# Editing a minibinder against a bacterial transcriptional repressor

Target, a bacterial transcriptional repressor: MLSKTDRLEKIITKIGKQGYRMTPQRMAVLKVLIDNPRHPTVEQIHAEVEKDFPMTSLATTYKMVNLLKEMGEILEIDHSNAKAHYDGISSYPHPHLICTQCHSIIDLDLPSLPDIGELPQEVAQNTGYQITHFQFNFFGICPDCQENEL

Starting minibinder: SNFFDYSLKEKYEMGLKVARKKIGLTKEDLEKLSDDEIKKAFKKLAQKYRGDQDLYDMILSIMLIILFVKNN

Backbone model:
């Protein structure tokens, strides 16, 4: 498991090796994703970056997010009828709990859940696939939305 | 050879030198100041060099590195 500092160093190096310059705007995007325990949309990332870099376009932010996704450094969380959210890549995949009404996303950390970190290896061994990534999501209605349900 | 090639640790150490020499803030000062106070100081310095995009970008990148290390 890499510290946040080691993670930042690794990503900066990887981007540089691909021939991209690490502008302060790009570093600001990366900082938001590494520091943020929530699952931001591109618009939310852009809003945070704009606090320090008001001239940064949404398009510039989107390009950096897509680069990180293509490099496998972040995971895109898609669900219907909502904008994509992004999970900063940690050393351990975890399940998400997604409300279908308000679109909130929660990291699910229950001690009784099976260890899903071994699933890619087991799937690869049994199918012969090289597994590149996976998502494990539950979809439901959060308590707040249930309270407002008729 | 350029700022982009330096390690994160080297960039951080360069940032501490810039803070002390160009802004007058020691490492101890940076530890006491709020994030907003640090941002104001580095943004003010960067504005002096906005005609030099590489130096402007370097100063703001140093600012972000200092804030990142301070808070982690």
């Amino acid at each position: 498991m890499l510290s946040k500092t080691d993670r930042l160093e690794k990503i900066i190096t990887k981007i540089g090796k691909q021939g991209y310059r690490m502008t302060p705007q790009r570093m600001a995007v990366l900082k938001v994703l590494i520091d943020n325990p929530r699952h931001p949309t591109v618009e939310q990332i852009h809003a945070e970056v704009e606090k320090d870099f008001p001239m940064t376009s949404l398009a510039t932010t989107y390009k950096m997010v897509n680069l990180l996704k293509e490099m496998g450094e972040i995971l895109e969380i898609d669900h219907s009828n909502a904008k994509a959210h992004y999970d900063g890549i940690s050393s351990y995949p975890h399940p998400h709990l997604i409300c279908t009404q308000c679109h909130s996303i929660i990291d699910l950390d229950l001690p009784s859940l099976p260890d899903i970190g071994e699933l890619p290896q087991e799937v690869a061994q049994n199918t012969g696939y090289q597994i590149t990534h996976f998502q494990f999501n539950f979809f439901g209605i959060c308590p707040d939305c249930q309270e407002n349900e008729l | 050879s350029n700022f982009f090639d330096y390690s994160l640790k080297e960039k951080y150490e360069m940032g501490l030198k810039v803070a002390r020499k160009k802004i007058g803030l020691t490492k101890e000062d940076l530890e006491k100041l709020s994030d907003d106070e640090i941002k104001k100081a580095f943004k003010k310095l960067a504005q002096k060099y906005r005609g030099d995009q590489d130096l402007y970008d370097m100063i703001l990148s140093i600012m972000l590195i200092i804030l990142f290390v301070k808070n982690n």

All structures and binding effects here were computed rather than measured, and would need confirming by experiment.

## Round 1: Phe4 to Leu

Binder Phe4, in the N-terminal loop, lay against target Arg21 and Met22. With leucine there, predicted binding was essentially unchanged from the starting design, which remained the template for further edits. Leu4 kept only the Met22 contact, suggesting that the ring's contact with Arg21 added little.

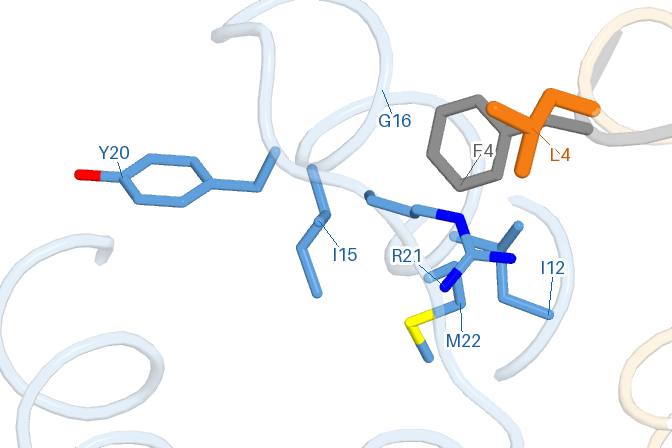
Phe4 to Leu, with the old side chain in gray, the new one in orange, and target residues including Arg21 and Met22 in blue. Dashes in these pictures mark polar contacts in a single prediction; the description keeps to bonds found in a majority of the models.

## Round 2: Leu60 to Lys

Leu60, on binder helix 4, rested on target Pro24 and Phe53. Under the edit to lysine, modelled binding was far worse. The binder could no longer be placed reliably, probably because a charged group was costly to bury against these nonpolar residues. The template kept leucine.

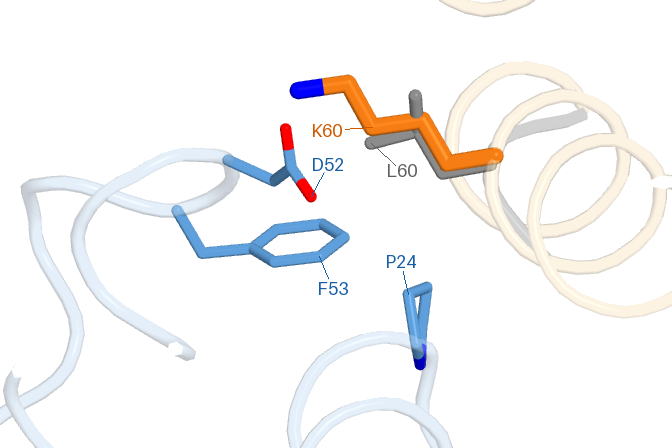
Leu60 to Lys, with target Pro24, Asp52 and Phe53.

## Round 3: Leu67 to Ile

Leu67, further along helix 4, grazed target Lys31. Relative to the template, isoleucine made a roughly equivalent binder in the prediction, and was not adopted. Ile67 brushed Lys31 just as lightly, so this edge position seemed to tolerate an isomer of leucine.

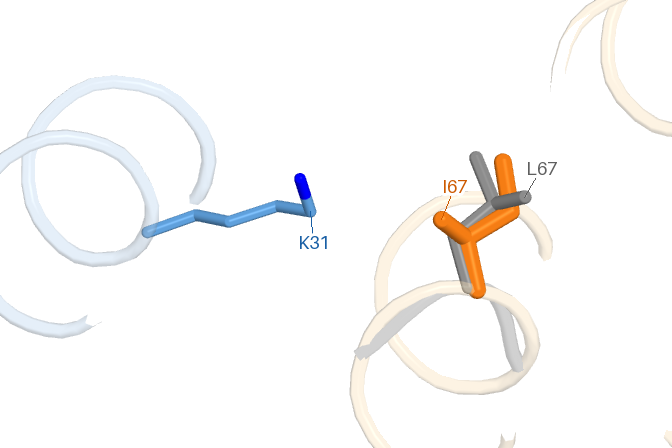
Leu67 to Ile beside target Lys31.

## Round 4: Leu8 to Tyr and Lys43 to His

Binder Leu8, on helix 1, sat against target Thr5, Leu8 and Glu9, with a backbone hydrogen bond to Glu9. Binder Lys43, on helix 3, formed a salt bridge with target Asp52. After both edits, the binder was predicted to hold on more loosely than the template, and the pair was dropped.

Tyr8 kept the same neighbours without the hydrogen bond, while the shorter, mostly neutral His43 hardly reached Asp52. Either lost polar interaction could have been responsible.

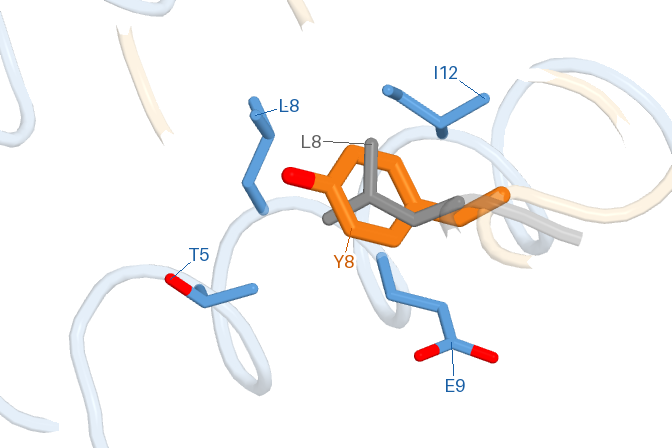
Binder Leu8 to Tyr, with target Thr5, Leu8, Glu9 and Ile12.

## Round 5: Phe4 to Ser

Binder Phe4, still against target Arg21 and Met22, was replaced by a small polar residue. The edit strengthened the computed interaction, and Ser4 entered the template. Serine made no lasting target contact, so the contacts did not explain the gain. The loop may have settled more easily without a large hydrophobic residue such as phenylalanine or leucine.

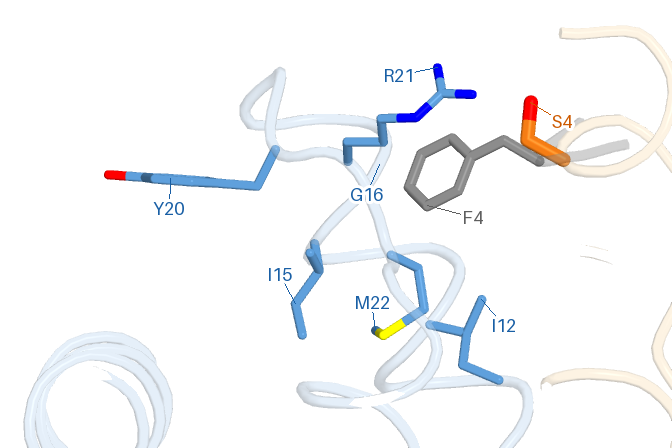
Phe4 to Ser, with target residues including Ile12, Arg21 and Met22.

## Round 6: Phe3 to Tyr

Phe3, in the same binder loop, had no persistent contact with the target. With tyrosine, predicted binding weakened relative to the template, and the edit was discarded. Tyr3 made no stable contact either, leaving the cost of the added hydroxyl unexplained.

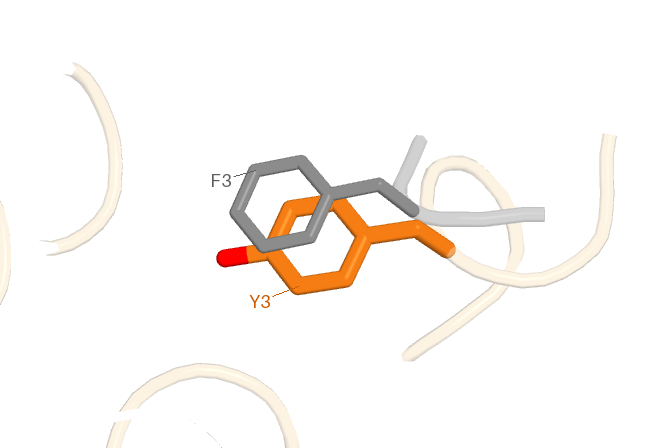
Phe3 to Tyr, with no target residue near enough to draw.

## Round 7: Asp57 to Val

Asp57, on binder helix 4, lay against target Pro24. Under the edit to valine, computed binding was far worse, and aspartate stayed. No dependable bound structure emerged. The site may have needed a polar group, or valine's branching next to the backbone may have strained the helix.

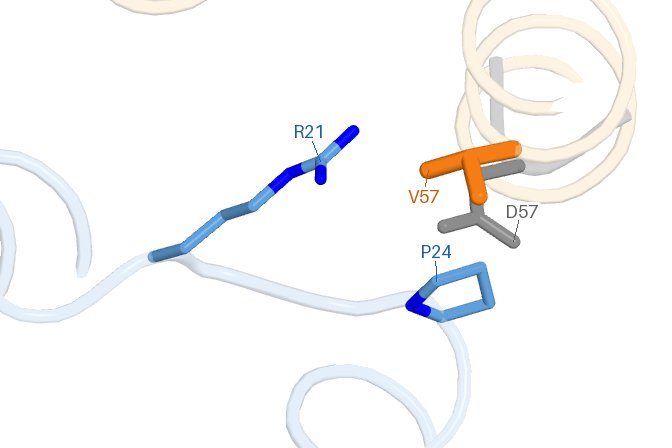
Asp57 to Val, with target Arg21 and Pro24.

## Round 8: Leu67 to Phe

Binder Leu67 had only a glancing contact with target Lys31. Relative to the template, phenylalanine made a much poorer predicted binder and was rejected. Phe67 still only skimmed Lys31, and binder Lys43 gained a hydrogen bond to the backbone of target Asp52. Neither observation explained the loss, though the ring may have been too bulky where leucine and isoleucine both fitted.

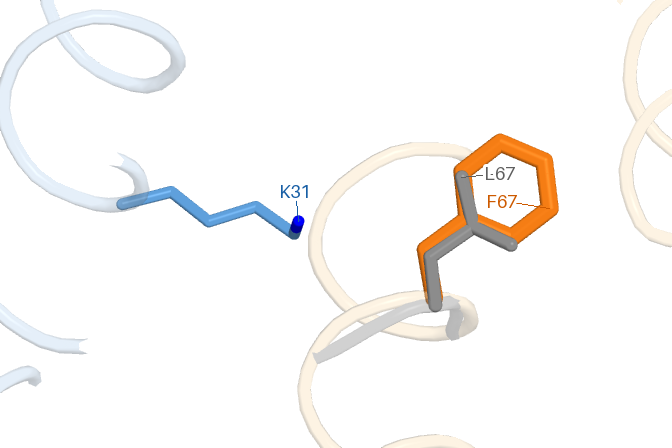
Leu67 to Phe beside target Lys31.

## Round 9: Ile62 to Met

Ile62 sat on binder helix 4 without consistently touching the target. After the edit to methionine, the binder was expected to hold on more loosely, so the template stood. Met62 also lacked a regular target partner, and any effect was probably indirect, perhaps through the binder's own packing.

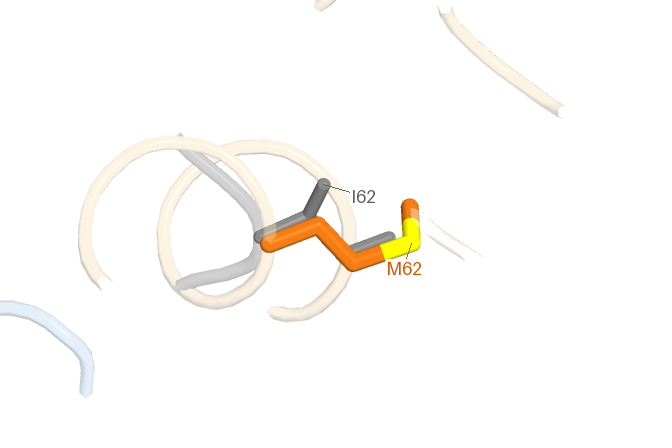
Ile62 to Met, with no target residue within drawing range.

## Round 10: Ser1 to Asn

Ser1, at the binder's N-terminus, made no lasting target contact. Changing it to asparagine left the predicted interaction about the same, and serine was retained. Asn1 was equally unengaged, as might be expected of a polar swap at a loose chain end.

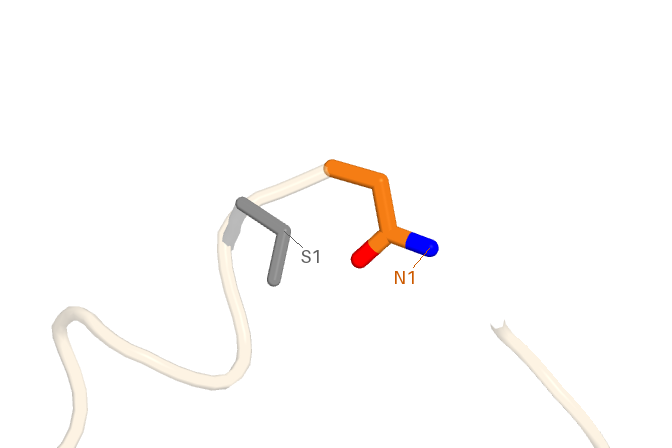
Ser1 to Asn, with the old binder laid onto the new pose and no target residue close enough to draw.

## Round 11: Phe68 to Tyr

Phe68, late in binder helix 4, nestled among target Lys4, Thr5, Leu8, Lys31, Ile34 and Asp35. With tyrosine, predicted binding weakened greatly relative to the template, and the edit was dropped. The complex could not be modelled with confidence. The hydroxyl may have been hard to accommodate near the target's nonpolar Leu8 and Ile34.

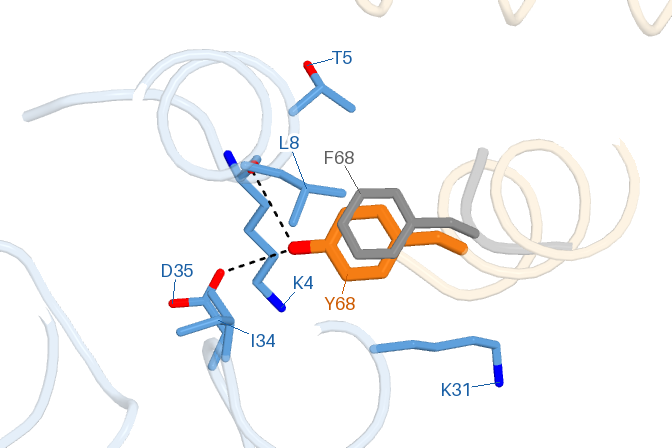
Phe68 to Tyr, with target residues including Lys4, Leu8, Lys31 and Ile34.

## Round 12: Leu8 to Tyr and Leu64 to Ala

Binder Leu8 touched target Thr5, Leu8 and Glu9, while binder Leu64, on helix 4, covered target Pro24, Met27, Ala28 and Phe53. Under the two edits, modelled binding was far worse, and neither was kept.

There was no trustworthy pose to inspect. Alanine plausibly left a gap over the hydrophobic patch, but Tyr8 had also been part of a losing pair in round 4, and neither edit was tested alone.

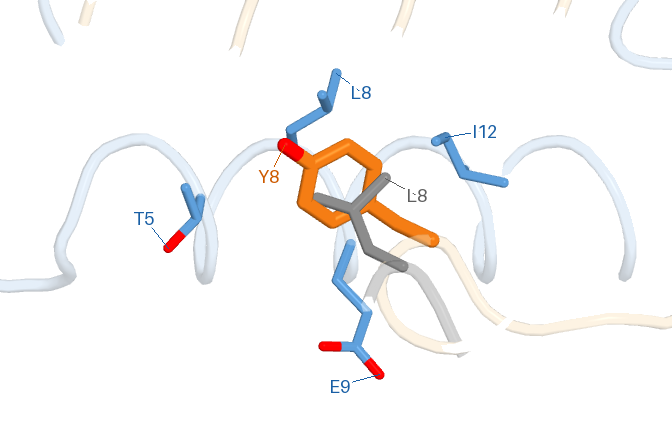
Binder Leu8 to Tyr beside target Thr5, Leu8, Glu9 and Ile12.

## Round 13: Asp57 to Ile

Binder Asp57, against target Pro24, was this time changed to isoleucine. Relative to the template, that made a far poorer binder in the prediction, and aspartate again stayed. As with valine, the binder's placement was uncertain. Both replacements were nonpolar and β-branched, so lost charge and poor helix compatibility remained possible causes.

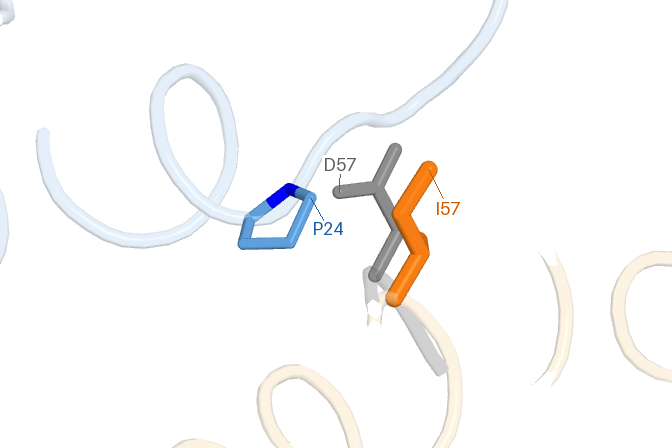
Asp57 to Ile beside target Pro24.

## Round 14: Ser61 to Leu

Ser61, on binder helix 4, only just reached target Met22, Thr23 and Pro24. After the edit to leucine, the binder was predicted to hold on more tightly, and this design became the template.

Leu61 settled against all three residues and target Met27, while binder Lys43 gained a hydrogen bond to the backbone of target Asp52. The larger, helix-friendly side chain probably filled a mostly nonpolar space that serine had left open.

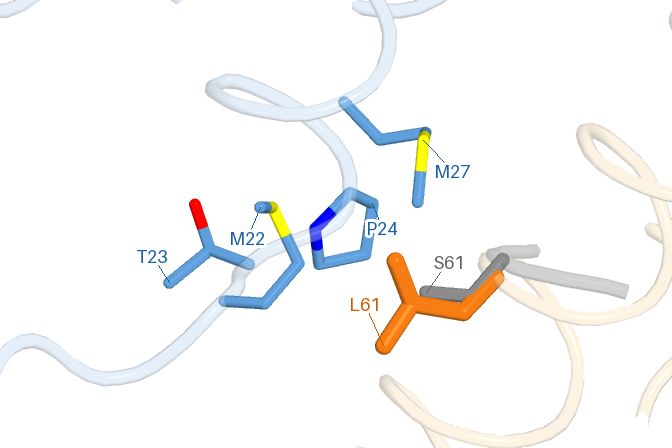
Ser61 to Leu, with target Met22, Thr23, Pro24 and Met27.

## Round 15: Phe3 to Trp and Leu60 to Ala

In this template, binder Phe3 leaned on target Ile12, Met22 and Met27, and binder Leu60 on target Pro24 and Phe53. Together, the edits left the computed interaction about the same and were not carried forward.

Trp3 lost its hold on the target, whereas Ala60 kept both partners. Binder Asn72 picked up target Lys4, but binder Lys43 lost its hydrogen bond to the target backbone, and binder Leu61 lost target Met22. Compensation between the edits was possible, but position 60 seemed to tolerate a small nonpolar residue better than lysine.

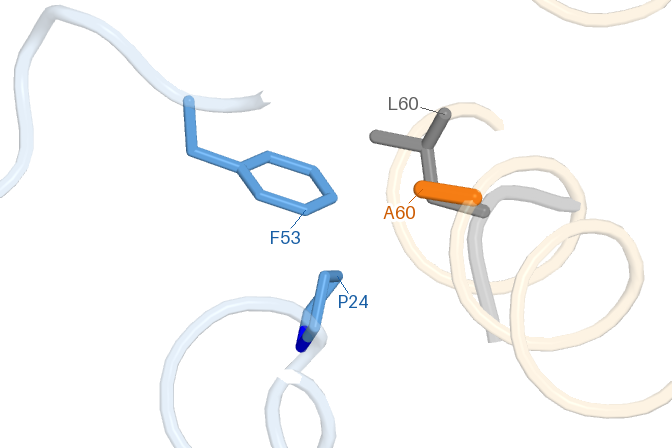
Leu60 to Ala, with target Pro24 and Phe53.

## Round 16: Phe68 to Tyr

With Leu61 in place, binder Phe68 contacted target Lys4, Thr5, Leu8, Lys31 and Ile34. With tyrosine, predicted binding weakened relative to the template, though less severely than in round 11, and the edit was set aside. Tyr68 hydrogen-bonded to the backbone of Lys4 but lost Ile34. The new bond apparently did not repay a poorer nonpolar fit.

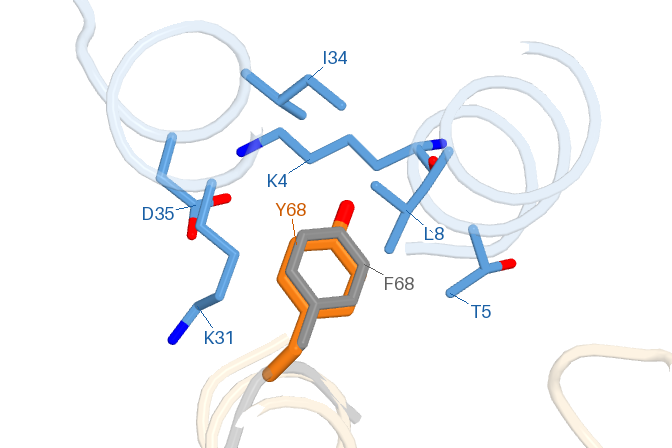
Phe68 to Tyr, with target Lys4, Thr5, Leu8, Lys31, Ile34 and Asp35.

## Round 17: Phe68 to Met and Lys70 to Arg

Binder Phe68 occupied the same site around target Leu8 and Lys31, while Lys70, also on binder helix 4, had no regular target contact. Under the two edits, modelled binding was better, and both entered the template.

Met68 lay against target Leu8, Met27 and Lys31 and made a backbone hydrogen bond to target Lys4. Binder Leu67 now pressed on Lys31, although binder Lys43 lost its hydrogen bond to the backbone of target Asp52. Flexible methionine may have let the helix seat more closely. Arg70 found no stable partner, but its contribution could not be excluded.

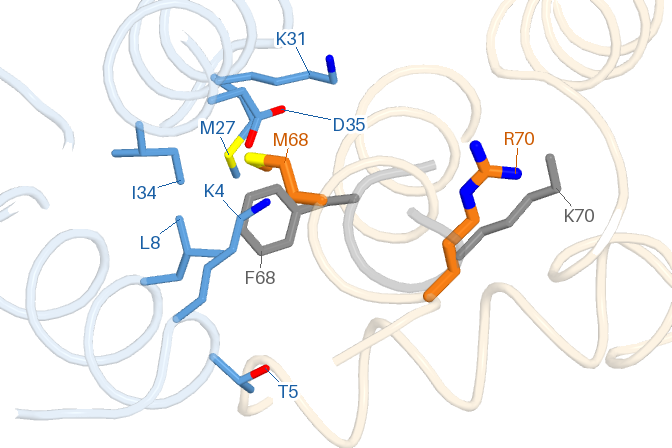
Phe68 to Met and Lys70 to Arg, with target residues including Lys4, Leu8, Met27 and Lys31.

## Round 18: Leu61 to Ser and Met68 to Phe

Binder Leu61 covered target Met22, Thr23, Pro24 and Met27, and binder Met68 met target Lys4, Leu8, Met27 and Lys31. Relative to the template, restoring both starting residues made a poorer predicted binder, so Leu61 and Met68 stayed.

Ser61 made only faint contacts, and binder Leu67 eased off Lys31. Phe68 recovered its original neighbours, and binder Asn72 its hydrogen bond to target Asp35. Since Arg70 was still present, Leu61 and Met68 appeared to matter, though their shares were not separated.

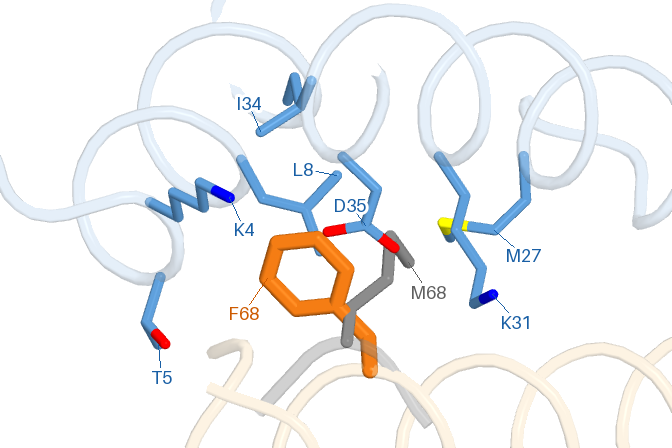
Met68 to Phe, with target residues including Leu8, Met27, Ile34 and Asp35.

## Round 19: Lys43 to Met

Lys43, on binder helix 3, lay along target Asp52 and formed a salt bridge with it. After the edit to methionine, the binder was expected to hold on about as tightly as the template, which was retained. Met43 kept the contact without the charge pair. Reach may have mattered more than charge here, perhaps because binder Lys39 also paired with Asp52.

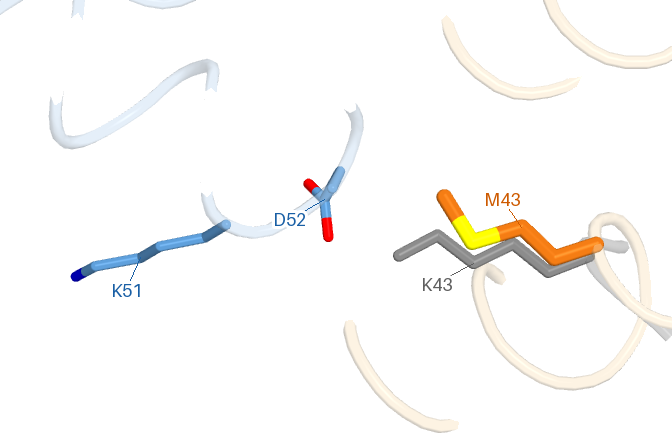
Lys43 to Met, with target Lys51 and Asp52.

## The final design

The best design was the template from round 17: SNFSDYSLKEKYEMGLKVARKKIGLTKEDLEKLSDDEIKKAFKKLAQKYRGDQDLYDMILLIMLIILMVRNN

It carried Phe4 to Ser, Ser61 to Leu, Phe68 to Met and Lys70 to Arg. It was predicted to bind far better than the starting design, with a confidently modelled interface.

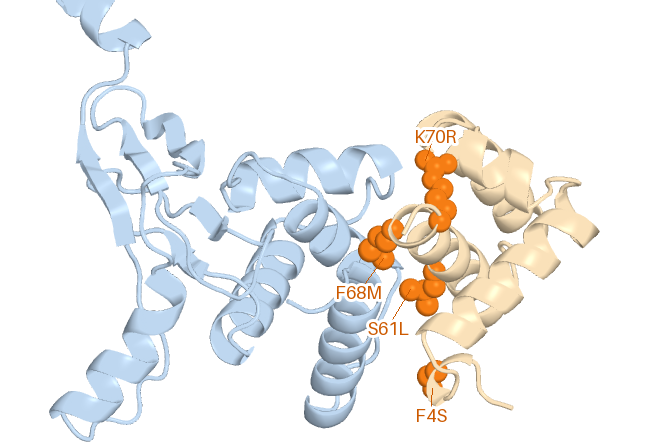
The whole final complex, with the target in pale blue, the binder in pale orange and the side chains that differ from the start as orange spheres.

## What the predictions favored

The predictions favored an aliphatic face on binder helix 4. Leu60, Leu61 and Leu64 covered the target patch around Pro24, Met27 and Phe53, with leucine at 61 giving a gain on its own. Leu67 and Met68 extended that face toward target Lys31 and Leu8, although Met68 arrived together with Arg70.

Around this core, the favored design kept binder Leu8 against target Thr5, Leu8 and Glu9, and binder Asp57 beside target Pro24. Binder Lys39 and Lys43 met target Asp52, with methionine serving about as well at 43. Serine was preferred at binder position 4 despite making no lasting contact.

The binder edits to avoid, by these predictions, were lysine at 60, β-branched hydrophobic residues at 57, phenylalanine at 67 and tyrosine at 68. Tyrosine at 3 and methionine at 62 also fared poorly, as did tyrosine at 8 when combined with either histidine at 43 or alanine at 64.